# Variants of an antibody Fv against a MAGI3 PDZ domain

The starting design is an antibody Fv that sits against strands and neighboring loops of a PDZ domain from Xenopus tropicalis MAGI3 (membrane-associated guanylate kinase, WW and PDZ domain-containing protein 3). Every structure and binding outcome here is computed rather than measured.

Target sequence: TIPLLKGPKGFGFAIADSPMGQKVKMILDSQWCPGLQKGDVIKEICHQNVQNLTHIQVVEVLKQFPVGAEVPLLILR

Starting design: VH: QVQLQESGPGLVKPSQTLSLTCSFSGFSLSTPGMGIGWIRQPSGKGLEWLAHISWDDEKYYNPSLKSRLTISKDTSKNQVSLKITSVTAADTAVYFCARSEDYTLTFDSWGQGTLVTVSS VL: DIQMTQSTSSLSASVGDRVTITCRASQSSDDAVNWYQQKPGKAVKLLIYWDDLLHSGVPSRFSGSGSGTDYTLTISSLQQEDFATYFCQQGGPYSATFGQGTKLEIK

The predicted pose of the binder on its target:
């Protein structure tokens, strides 16, 4: 589980589609996503499984959080 | 529809300042995540990244050249400028500008390049 | 910063061949690795971005793979128009570094 913190420009990582869900393709700013690594696959956001959601849907889920929100992320590594 | 075009002096004498302009269309440099980078290529050689300016005016430079480089933008004119001071023959190259998207230095659209020759 | 090494400066192949071009990063990082194609007289083209994603309009015979320090560009069935110079590039949010290039020549 990765403790995300929403910064002024977002959570500091980029994602793309993969067979098991959204895969982390780049870490932009690790201070907002400590411990997250390129290659991690996102399983749950705030304890809700998101593996069946599209890229756009997952991006929209992440956008809804206000700056300063603490968001638990469950990943597959 | 995304287009970038470099313009420069063609020929510049050693020790002078090289000024380059990237004019672009089909996107706005005000859009979050956008940026413009400069890359050069000496004849028969590889690509060398020089500088990048982002939508929020953050500027990044190749560390080996940083003391000689200045990048700036004029969002109202859709232009980005690069200046390189104290040029030598080693600065002779084709100079490219390229657009980046999504907050990273991934260059998805490039200009055709402009040749700059440093010669007395 | 991370250096990107393309140990092969040129490679000869025939139309129809499967071709693999390699690139090694000096250390592992969370930055993206991208691949570009350059032909004389033409604008540089992005082929593969963020390690293995195919850029819009690029033929599916191109693919990228790799992790850690070792990355590859693969052309599954080489076409006449694929003879060009290929560059890998590490690109993060703050800096970029290109490999030296690999020229793909007709055998």
């Amino acid at each position: 589980t990765i403790p995300l913190l929403k910064g002024p420009k977002g959570f500091g990582f980029a994602i793309a589609d993969s067979p098991m869900g959204q895969k982390v393709k780049m870490i932009l700013d690790s201070q907002w996503c400590p411990g997250l690594q390129k290659g991690d696959v996102i399983k749950e956001i705030c304890h809700q499984n998101v593996q069946n959601l599209t890229h756009i849907q997952v991006v929209e889920v992440l956008k809804q959080f206000p700056v300063g929100a603490e968001v638990p992320l469950l990943i597959l590594r | 529809q995304v287009q970038l075009q470099e313009s420069g002096p063609g020929l510049v004498k050693p020790s002078q300042t090289l000024s380059l302009t990237c004019s672009f269309s089909g996107f706005s440099l005000s859009t979050p995540g956008m940026g413009i980078g400069w890359i050069r290529q000496p004849s028969g050689k590889g690509l060398e990244w020089l500088a990048h300016i982002s939508w929020d005016d953050e500027k990044y430079y190749n560390p080996s050249l940083k003391s000689r480089l200045t990048i700036s933008k004029d969002t109202s004119k859709n232009q980005v400028s690069l200046k390189i001071t104290s040029v030598t023959a080693a600065d002779t190259a084709v100079y490219f500008c390229a657009r980046s998207e999504d907050y990273t230095l991934t260059f998805d659209s490039w200009g055709q390049g402009t040749l700059v020759t440093v010669s007395s | 910063d991370i250096q990107m090494t393309q140990s092969t400066s040129s490679l000869s192949a025939s139309v129809g061949d499967r071709v693999t071009i390699t690139c090694r990063a000096s250390q592992s990082s969370d930055d993206a690795v991208n691949w570009y194609q350059q032909k004389p007289g033409k604008a540089v083209k992005l082929l593969i971005y963020w390690d293995d994603l195919l850029h819009s309009g690029v033929p599916s015979r191109f693919s990228g793979s790799g992790s850690g320090t070792d990355y590859t560009l693969t052309i599954s069935s080489l076409q006449q128009e694929d003879f060009a110079t290929y560059f890998c590039q590490q690109g993060g949010p703050y800096s970029a570094t290109f490999g030296q290039g690999t020229k793909l020549e007709i055998k």

Residues are numbered sequentially along each chain, not by an antibody scheme, and those called heavy or light belong to the binder.

The light chain supplies most of the interface. In CDR-L1, light Asp30 forms a backbone-to-backbone hydrogen bond with target Ile27. Light Asp30, Asp31 and framework Tyr71 all hydrogen-bond to target Lys38. In CDR-L2, light Asp51 and Asp52 form salt bridges with target Lys38 and Lys25 respectively, while light Trp50 and Leu53 lie against target Lys25. In CDR-L3, light Pro93 and Tyr94 meet target Leu28. Heavy Asp56 pairs with target Lys9, and heavy Thr104 rests on target Met26.

1. Heavy D56Y + light D31E + light G91K is expected to be a much weaker binder than the start, which remains the running best. Heavy Asp56 loses the charge that pairs with target Lys9. Light Asp31, bonded to target Lys38 through its backbone, grows longer, and a lysine replaces light Gly91 at the edge of target Met26. The variant cannot be placed reliably on the target, and no single mutation can be blamed.

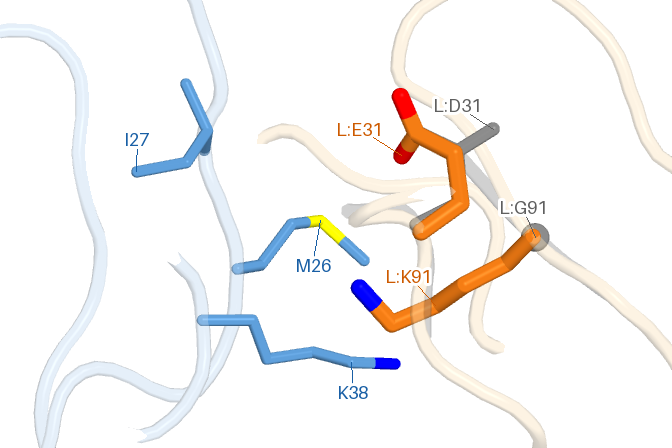
Light D31E and G91K near target Met26, Ile27 and Lys38, with old side chains gray, new ones orange and target residues blue. Here and below, any dashes link polar atoms that lie close in one sampled model; the discussion ignores those that don't recur across predictions.

2. Heavy G33D is predicted to diminish binding and is dropped. This CDR-H1 glycine has no lasting contact with the target, and the variant has no dependable binding geometry, so contacts do not explain the loss. The loop may need glycine's small size or backbone freedom.

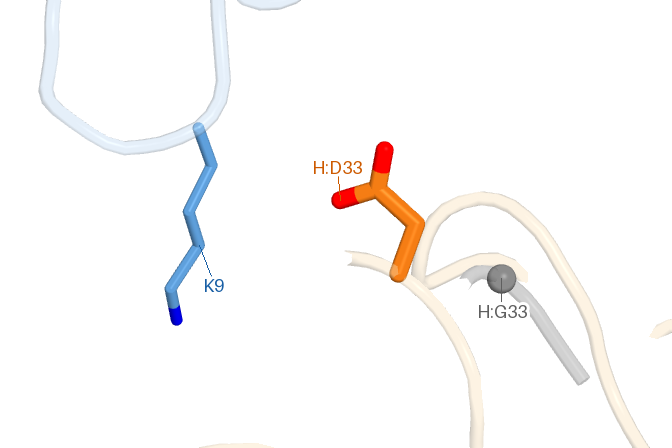
Heavy G33D, shown with target Lys9.

3. Heavy T104S is predicted to boost binding and becomes the running best. Serine keeps the hydroxyl of this CDR-H3 threonine, sheds its methyl group and still rests against target Met26. Elsewhere, light Asp51 gains close contact with target Lys38 in addition to their salt bridge. The smaller side chain may let the two proteins settle together a little differently.

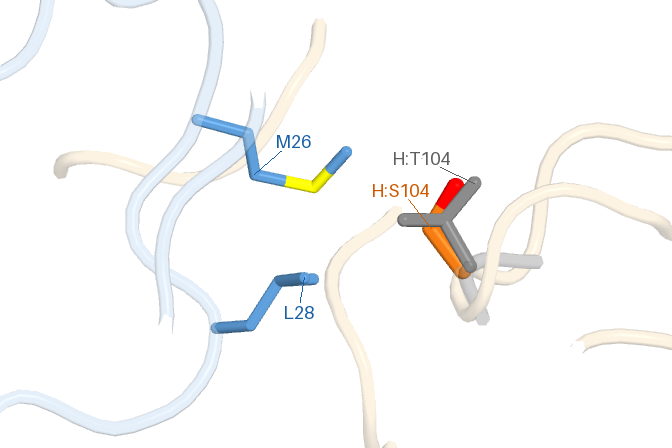
Heavy T104S beside target Met26 and Leu28.

4. Light D30W + D51Q + Y94N brings a large predicted loss and is set aside. In the running best, light Asp30 lies against target Ile27 and Lys38, light Asp51 pairs with that lysine, and light Tyr94 hydrogen-bonds to the backbone of target Leu28. No trustworthy complex emerges for the variant. The added bulk of tryptophan and the lost salt bridge are both plausible causes, but their effects cannot be separated.

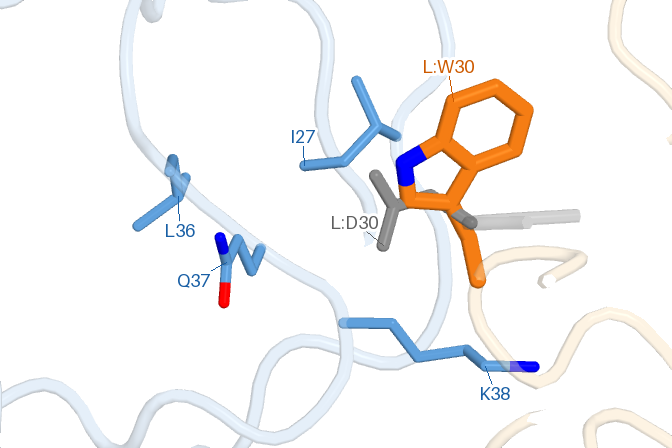
Light D30W among target Ile27, Leu36, Gln37 and Lys38.

5. Light P93E is strongly disfavored by the calculation, so proline stays. Its ring sits against target Leu28 and restricts the CDR-L3 backbone, whereas the glutamate variant finds no well-defined position on the target. With the present neighboring residues, the loop may depend on proline's shape or nonpolar contact.

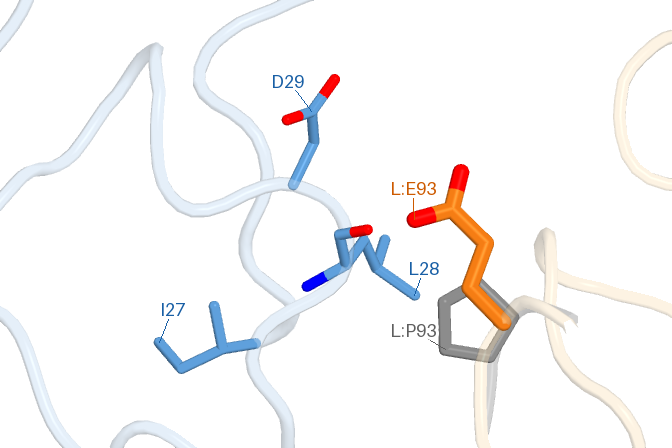
Light P93E with target Ile27, Leu28 and Asp29.

6. Light P93F is predicted to be very damaging and is not kept. Phenylalanine could in principle replace proline's nonpolar contact with target Leu28, yet the variant's placement is uncertain. Hydrophobic character alone therefore seems insufficient here, perhaps because a large aromatic group fits differently from a compact ring.

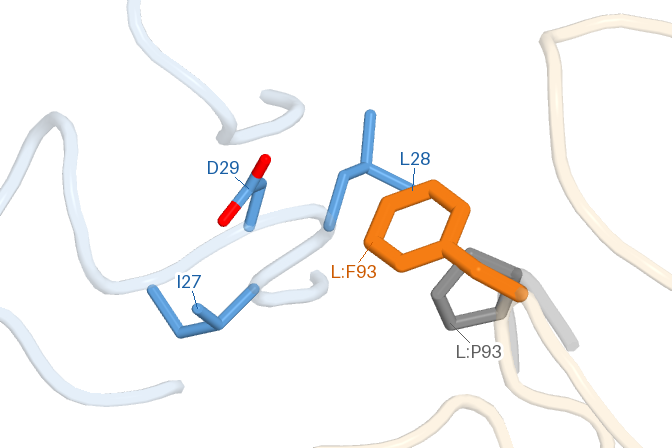
Light P93F near target Ile27, Leu28 and Asp29.

7. Light D52R is expected to be a far weaker binder than the running best and is discarded. The CDR-L2 aspartate forms a salt bridge with target Lys25, and arginine would put a positive charge beside that lysine. No reliable complex is available to show the new contacts, but exchanging attraction for repulsion is a likely explanation.

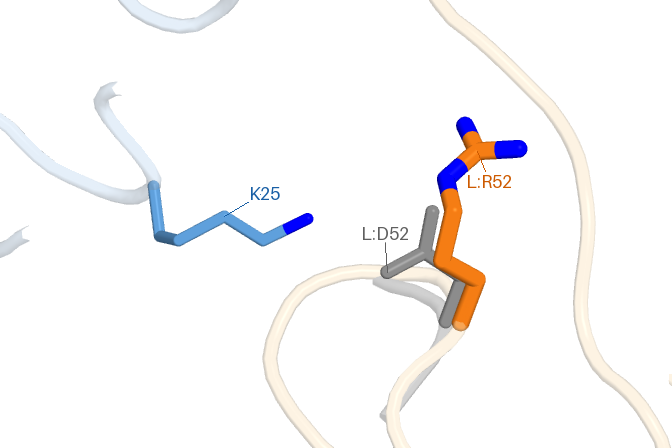
Light D52R and target Lys25.

8. Light P93G gives a large predicted loss, leaving the running best unchanged. Glycine removes the ring that meets target Leu28 and frees the backbone, and the model no longer settles on a binding arrangement. Since a small replacement fares as poorly as the larger ones, crowding alone is unlikely to explain this position's sensitivity.

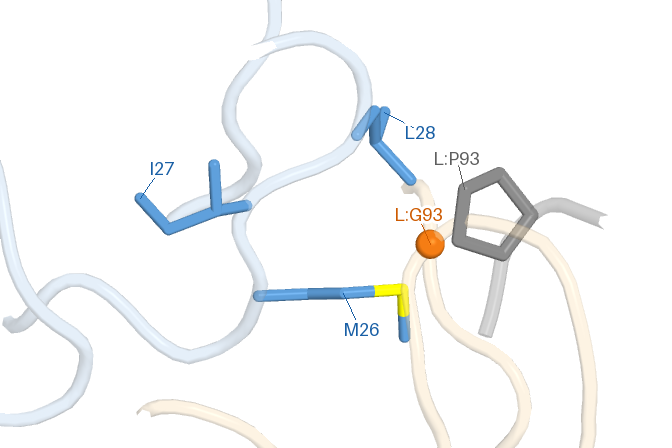
Light P93G alongside target Met26, Ile27 and Leu28.

9. Heavy D56R + heavy Y103K + light D51I is predicted to diminish binding sharply and is dropped. It removes the acidic partners of target Lys9 and Lys38, and puts a charge where heavy Tyr103, in CDR-H3, leans on target Leu28. The new contacts cannot be read with confidence. A more positive binder plausibly suits this lysine-rich site poorly, though each mutation's share is unknown.

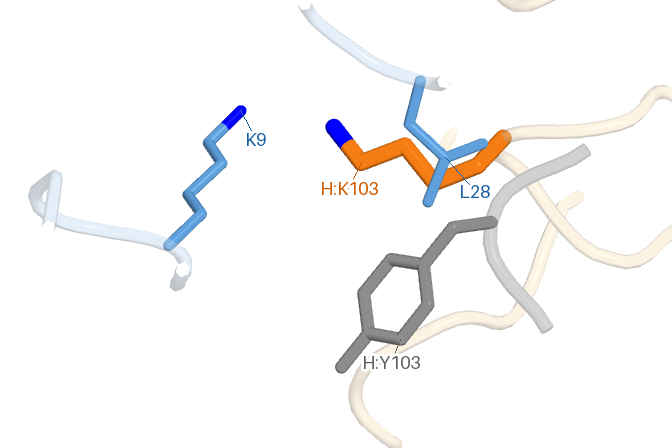
Heavy Y103K with target Lys9 and Leu28.

10. Light Y94K is favored by the calculation and joins heavy T104S in the running best. The CDR-L3 tyrosine's hydrogen bond to the backbone of target Leu28 disappears, and lysine makes no persistent contact in its place. Light Asp51 also loses its extra packing against target Lys38, while keeping the salt bridge. These contacts do not explain the gain, but they suggest that the tyrosine's hydrogen bond is dispensable.

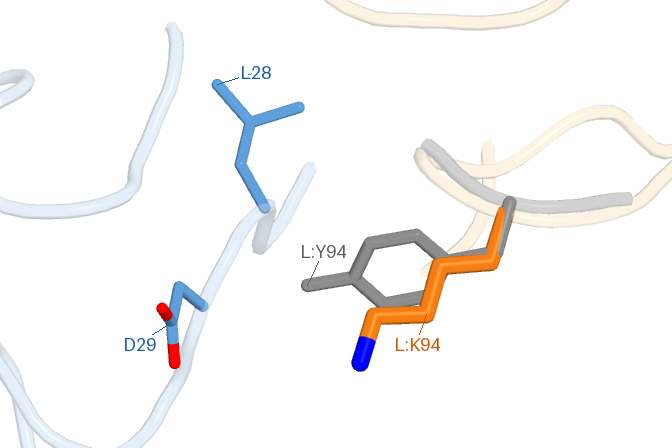
Light Y94K near target Leu28 and Asp29.

11. Light D51W is predicted to be highly damaging, and the aspartate is retained. A bulky neutral ring replaces the carboxylate that pairs with target Lys38, and the Fv has no convincing placement. Because this mutation comes alone, it points directly to light position 51, although either lost charge or added size could be responsible.

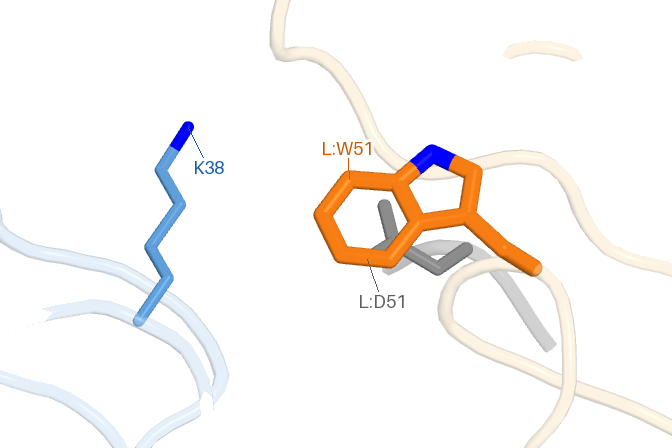
Light D51W beside target Lys38.

12. Light D30Q is expected to be a stronger binder and is carried forward. Glutamine preserves the backbone pairing and packing with target Ile27, as well as the hydrogen bond to the backbone of target Lys38. Its other packing contact shifts from target Lys38 to Gln37. A negative charge seems unnecessary at this CDR-L1 position, and the longer neutral side chain may fit the target loop more comfortably.

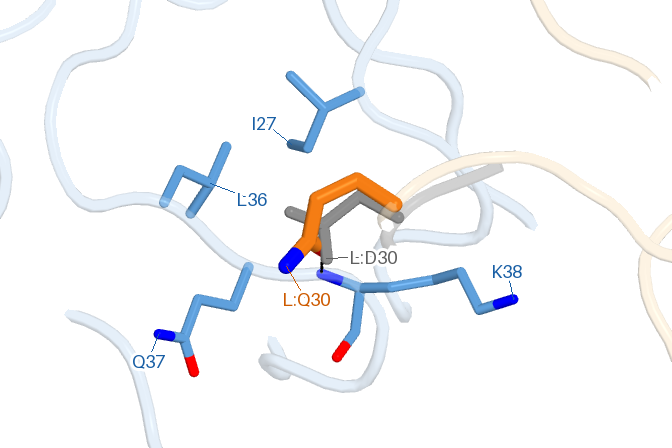
Light D30Q among target Ile27, Leu36, Gln37 and Lys38.

13. Heavy Y103F + light A32W + light P93I is heavily disfavored by the calculation and goes no further. Heavy Tyr103 and light Pro93 both contact target Leu28, while light Ala32, in CDR-L1, lies against target Met26. All the replacements are hydrophobic, yet no dependable complex results. Shape probably matters as well as nonpolar character on this patch, though the variant isolates none of its mutations.

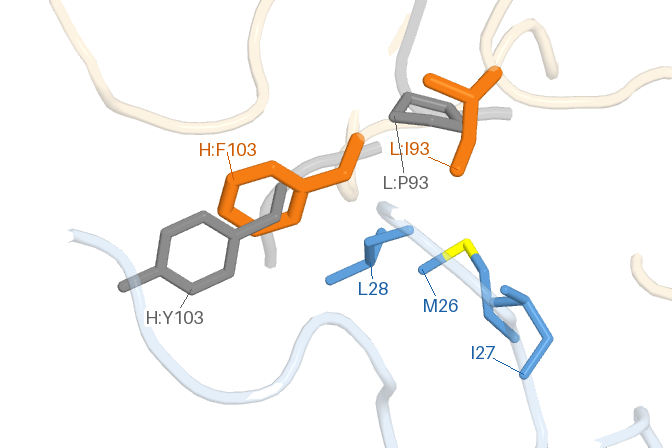
Heavy Y103F and light P93I with target Met26, Ile27 and Leu28.

14. Light D51R produces a large predicted loss and is not adopted. Arginine cannot reproduce the aspartate's salt bridge with target Lys38 and would bring a like charge toward it. The variant's geometry is unresolved, but the result agrees with the tryptophan variant in suggesting a need for a small acidic residue.

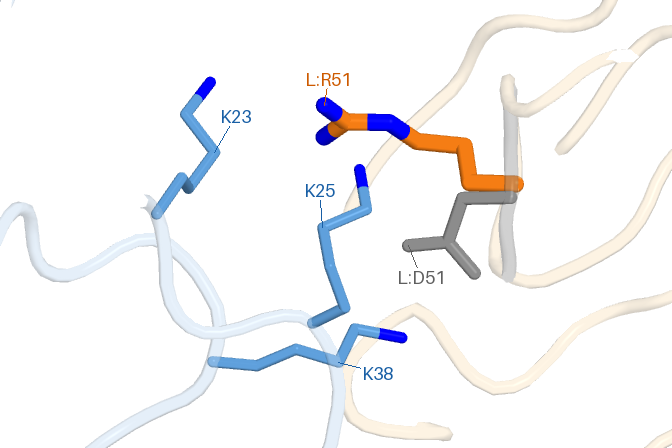
Light D51R near target Lys23, Lys25 and Lys38.

15. Heavy S54Y + heavy Y103L + light P93E is predicted to be advantageous, and all three mutations enter the running best. Heavy Leu103 keeps the tyrosine's contact with target Leu28 and also reaches target Lys9, which heavy Trp55 now lies against too. Heavy position 54, in CDR-H2, has no stable target contact before or after. Light Glu93 rests on target Leu28 as proline did, despite being near the like charge of target Asp29. Light P93E alone is a large predicted loss in variant 5, so its effect appears to depend on its surroundings. The accompanying heavy mutations may accommodate it, as may light Y94K or D30Q, acquired in between. No one mutation can take the credit.

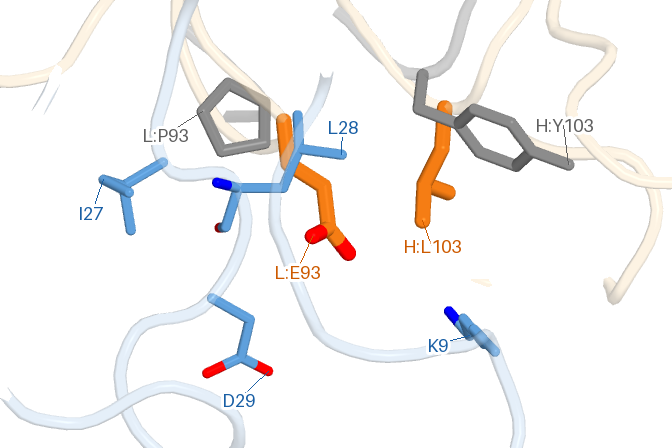
Light P93E and heavy Y103L with target Lys9, Ile27, Leu28 and Asp29.

16. Heavy E58D + light S29T + light D31L is predicted to be tolerated, with little net change, so the running best stands. In CDR-H2, heavy Asp58 forms a salt bridge with target Lys9, which the glutamate only grazes. Light position 29 stays at the fringe of target Lys38. Light Leu31 keeps the aspartate's hydrogen bond to that lysine, as it is made through the binder's backbone. An added salt bridge thus need not bring a predicted gain, although opposing effects could be cancelling.

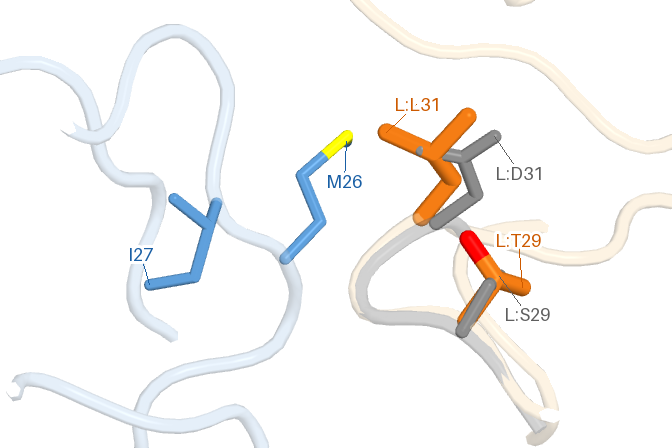
Light D31L and S29T, shown with target Met26 and Ile27.

17. Light A32W is predicted to diminish binding greatly, and alanine stays. Its methyl group sits against target Met26, probably in a space too tight for tryptophan, and the variant cannot be positioned with any certainty. This mutation could have been enough to cause the loss in variant 13, though that does not clear the other two.

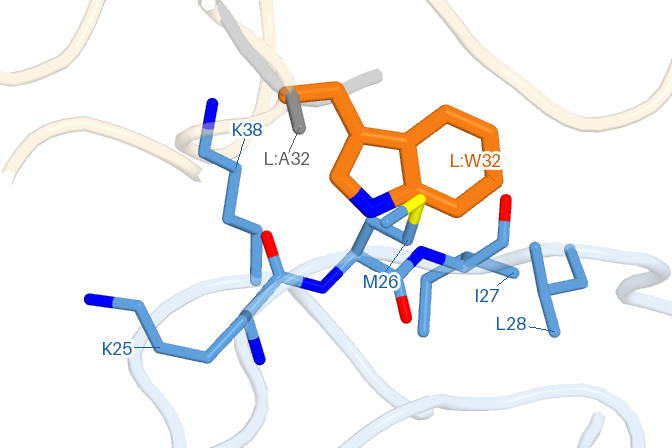
Light A32W among target Lys25, Met26, Ile27, Leu28 and Lys38.

18. Light D51Y is expected to be a much weaker binder and is left behind. Tyrosine can form hydrogen bonds, but it is large and lacks the charge that pairs with target Lys38. No clear binding arrangement emerges, as with every other replacement tried here, which again suggests that the compact salt bridge matters.

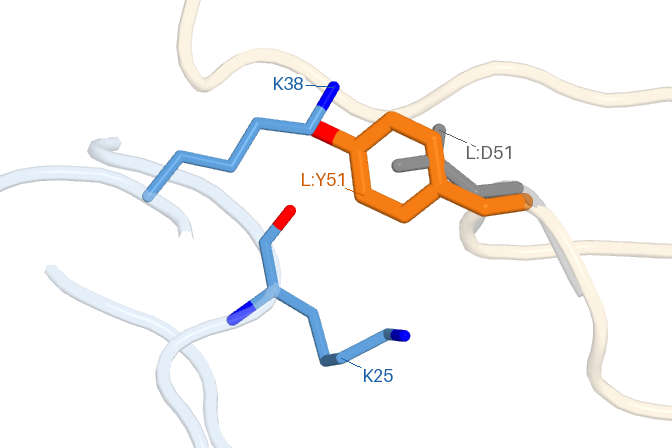
Light D51Y beside target Lys25 and Lys38.

The overall best is variant 15, which carries heavy S54Y + Y103L + T104S and light D30Q + P93E + Y94K. It is expected to be a much stronger binder than the start, and its interface is modelled with confidence.

Final design: VH: QVQLQESGPGLVKPSQTLSLTCSFSGFSLSTPGMGIGWIRQPSGKGLEWLAHIYWDDEKYYNPSLKSRLTISKDTSKNQVSLKITSVTAADTAVYFCARSEDLSLTFDSWGQGTLVTVSS VL: DIQMTQSTSSLSASVGDRVTITCRASQSSQDAVNWYQQKPGKAVKLLIYWDDLLHSGVPSRFSGSGSGTDYTLTISSLQQEDFATYFCQQGGEKSATFGQGTKLEIK

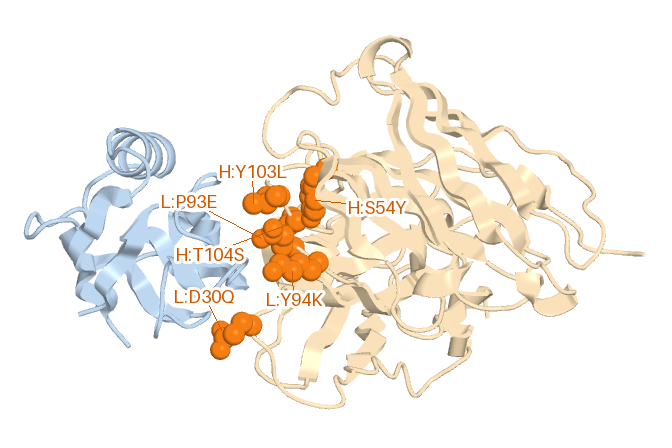
The whole final complex, with the target pale blue, the binder pale orange and side chains that differ from the start as orange spheres.

The predictions favor a binder that offers acidic partners to the target's lysines. The clearest cases are light Asp51 for target Lys38 and light Asp52 for target Lys25. Heavy Asp56 pairs with target Lys9, although it is mutated only in combinations. Light Trp50, Leu53 and Tyr71 and heavy Trp55 also contact these lysines, but their importance is untested.

Along target Ile27 and Lys38, CDR-L1 makes hydrogen bonds that involve backbone atoms and appear not to need acidic side chains. Neutral glutamine is favored at light position 30, and leucine is tolerated at light position 31 in the combination tried. Against target Met26, the calculation prefers small residues, light Ala32 and heavy Ser104. Target Leu28 is covered by nonpolar heavy Leu103 and by light position 93, where proline is preferred in the earlier background and glutamate is accommodated in the final one. Lysine is favored over tyrosine at light position 94, without a contact to explain it.

The predictions argue against removing or reversing the CDR-L2 negative charges, putting bulk at light position 32, and changing light position 93 without regard to the residues around it.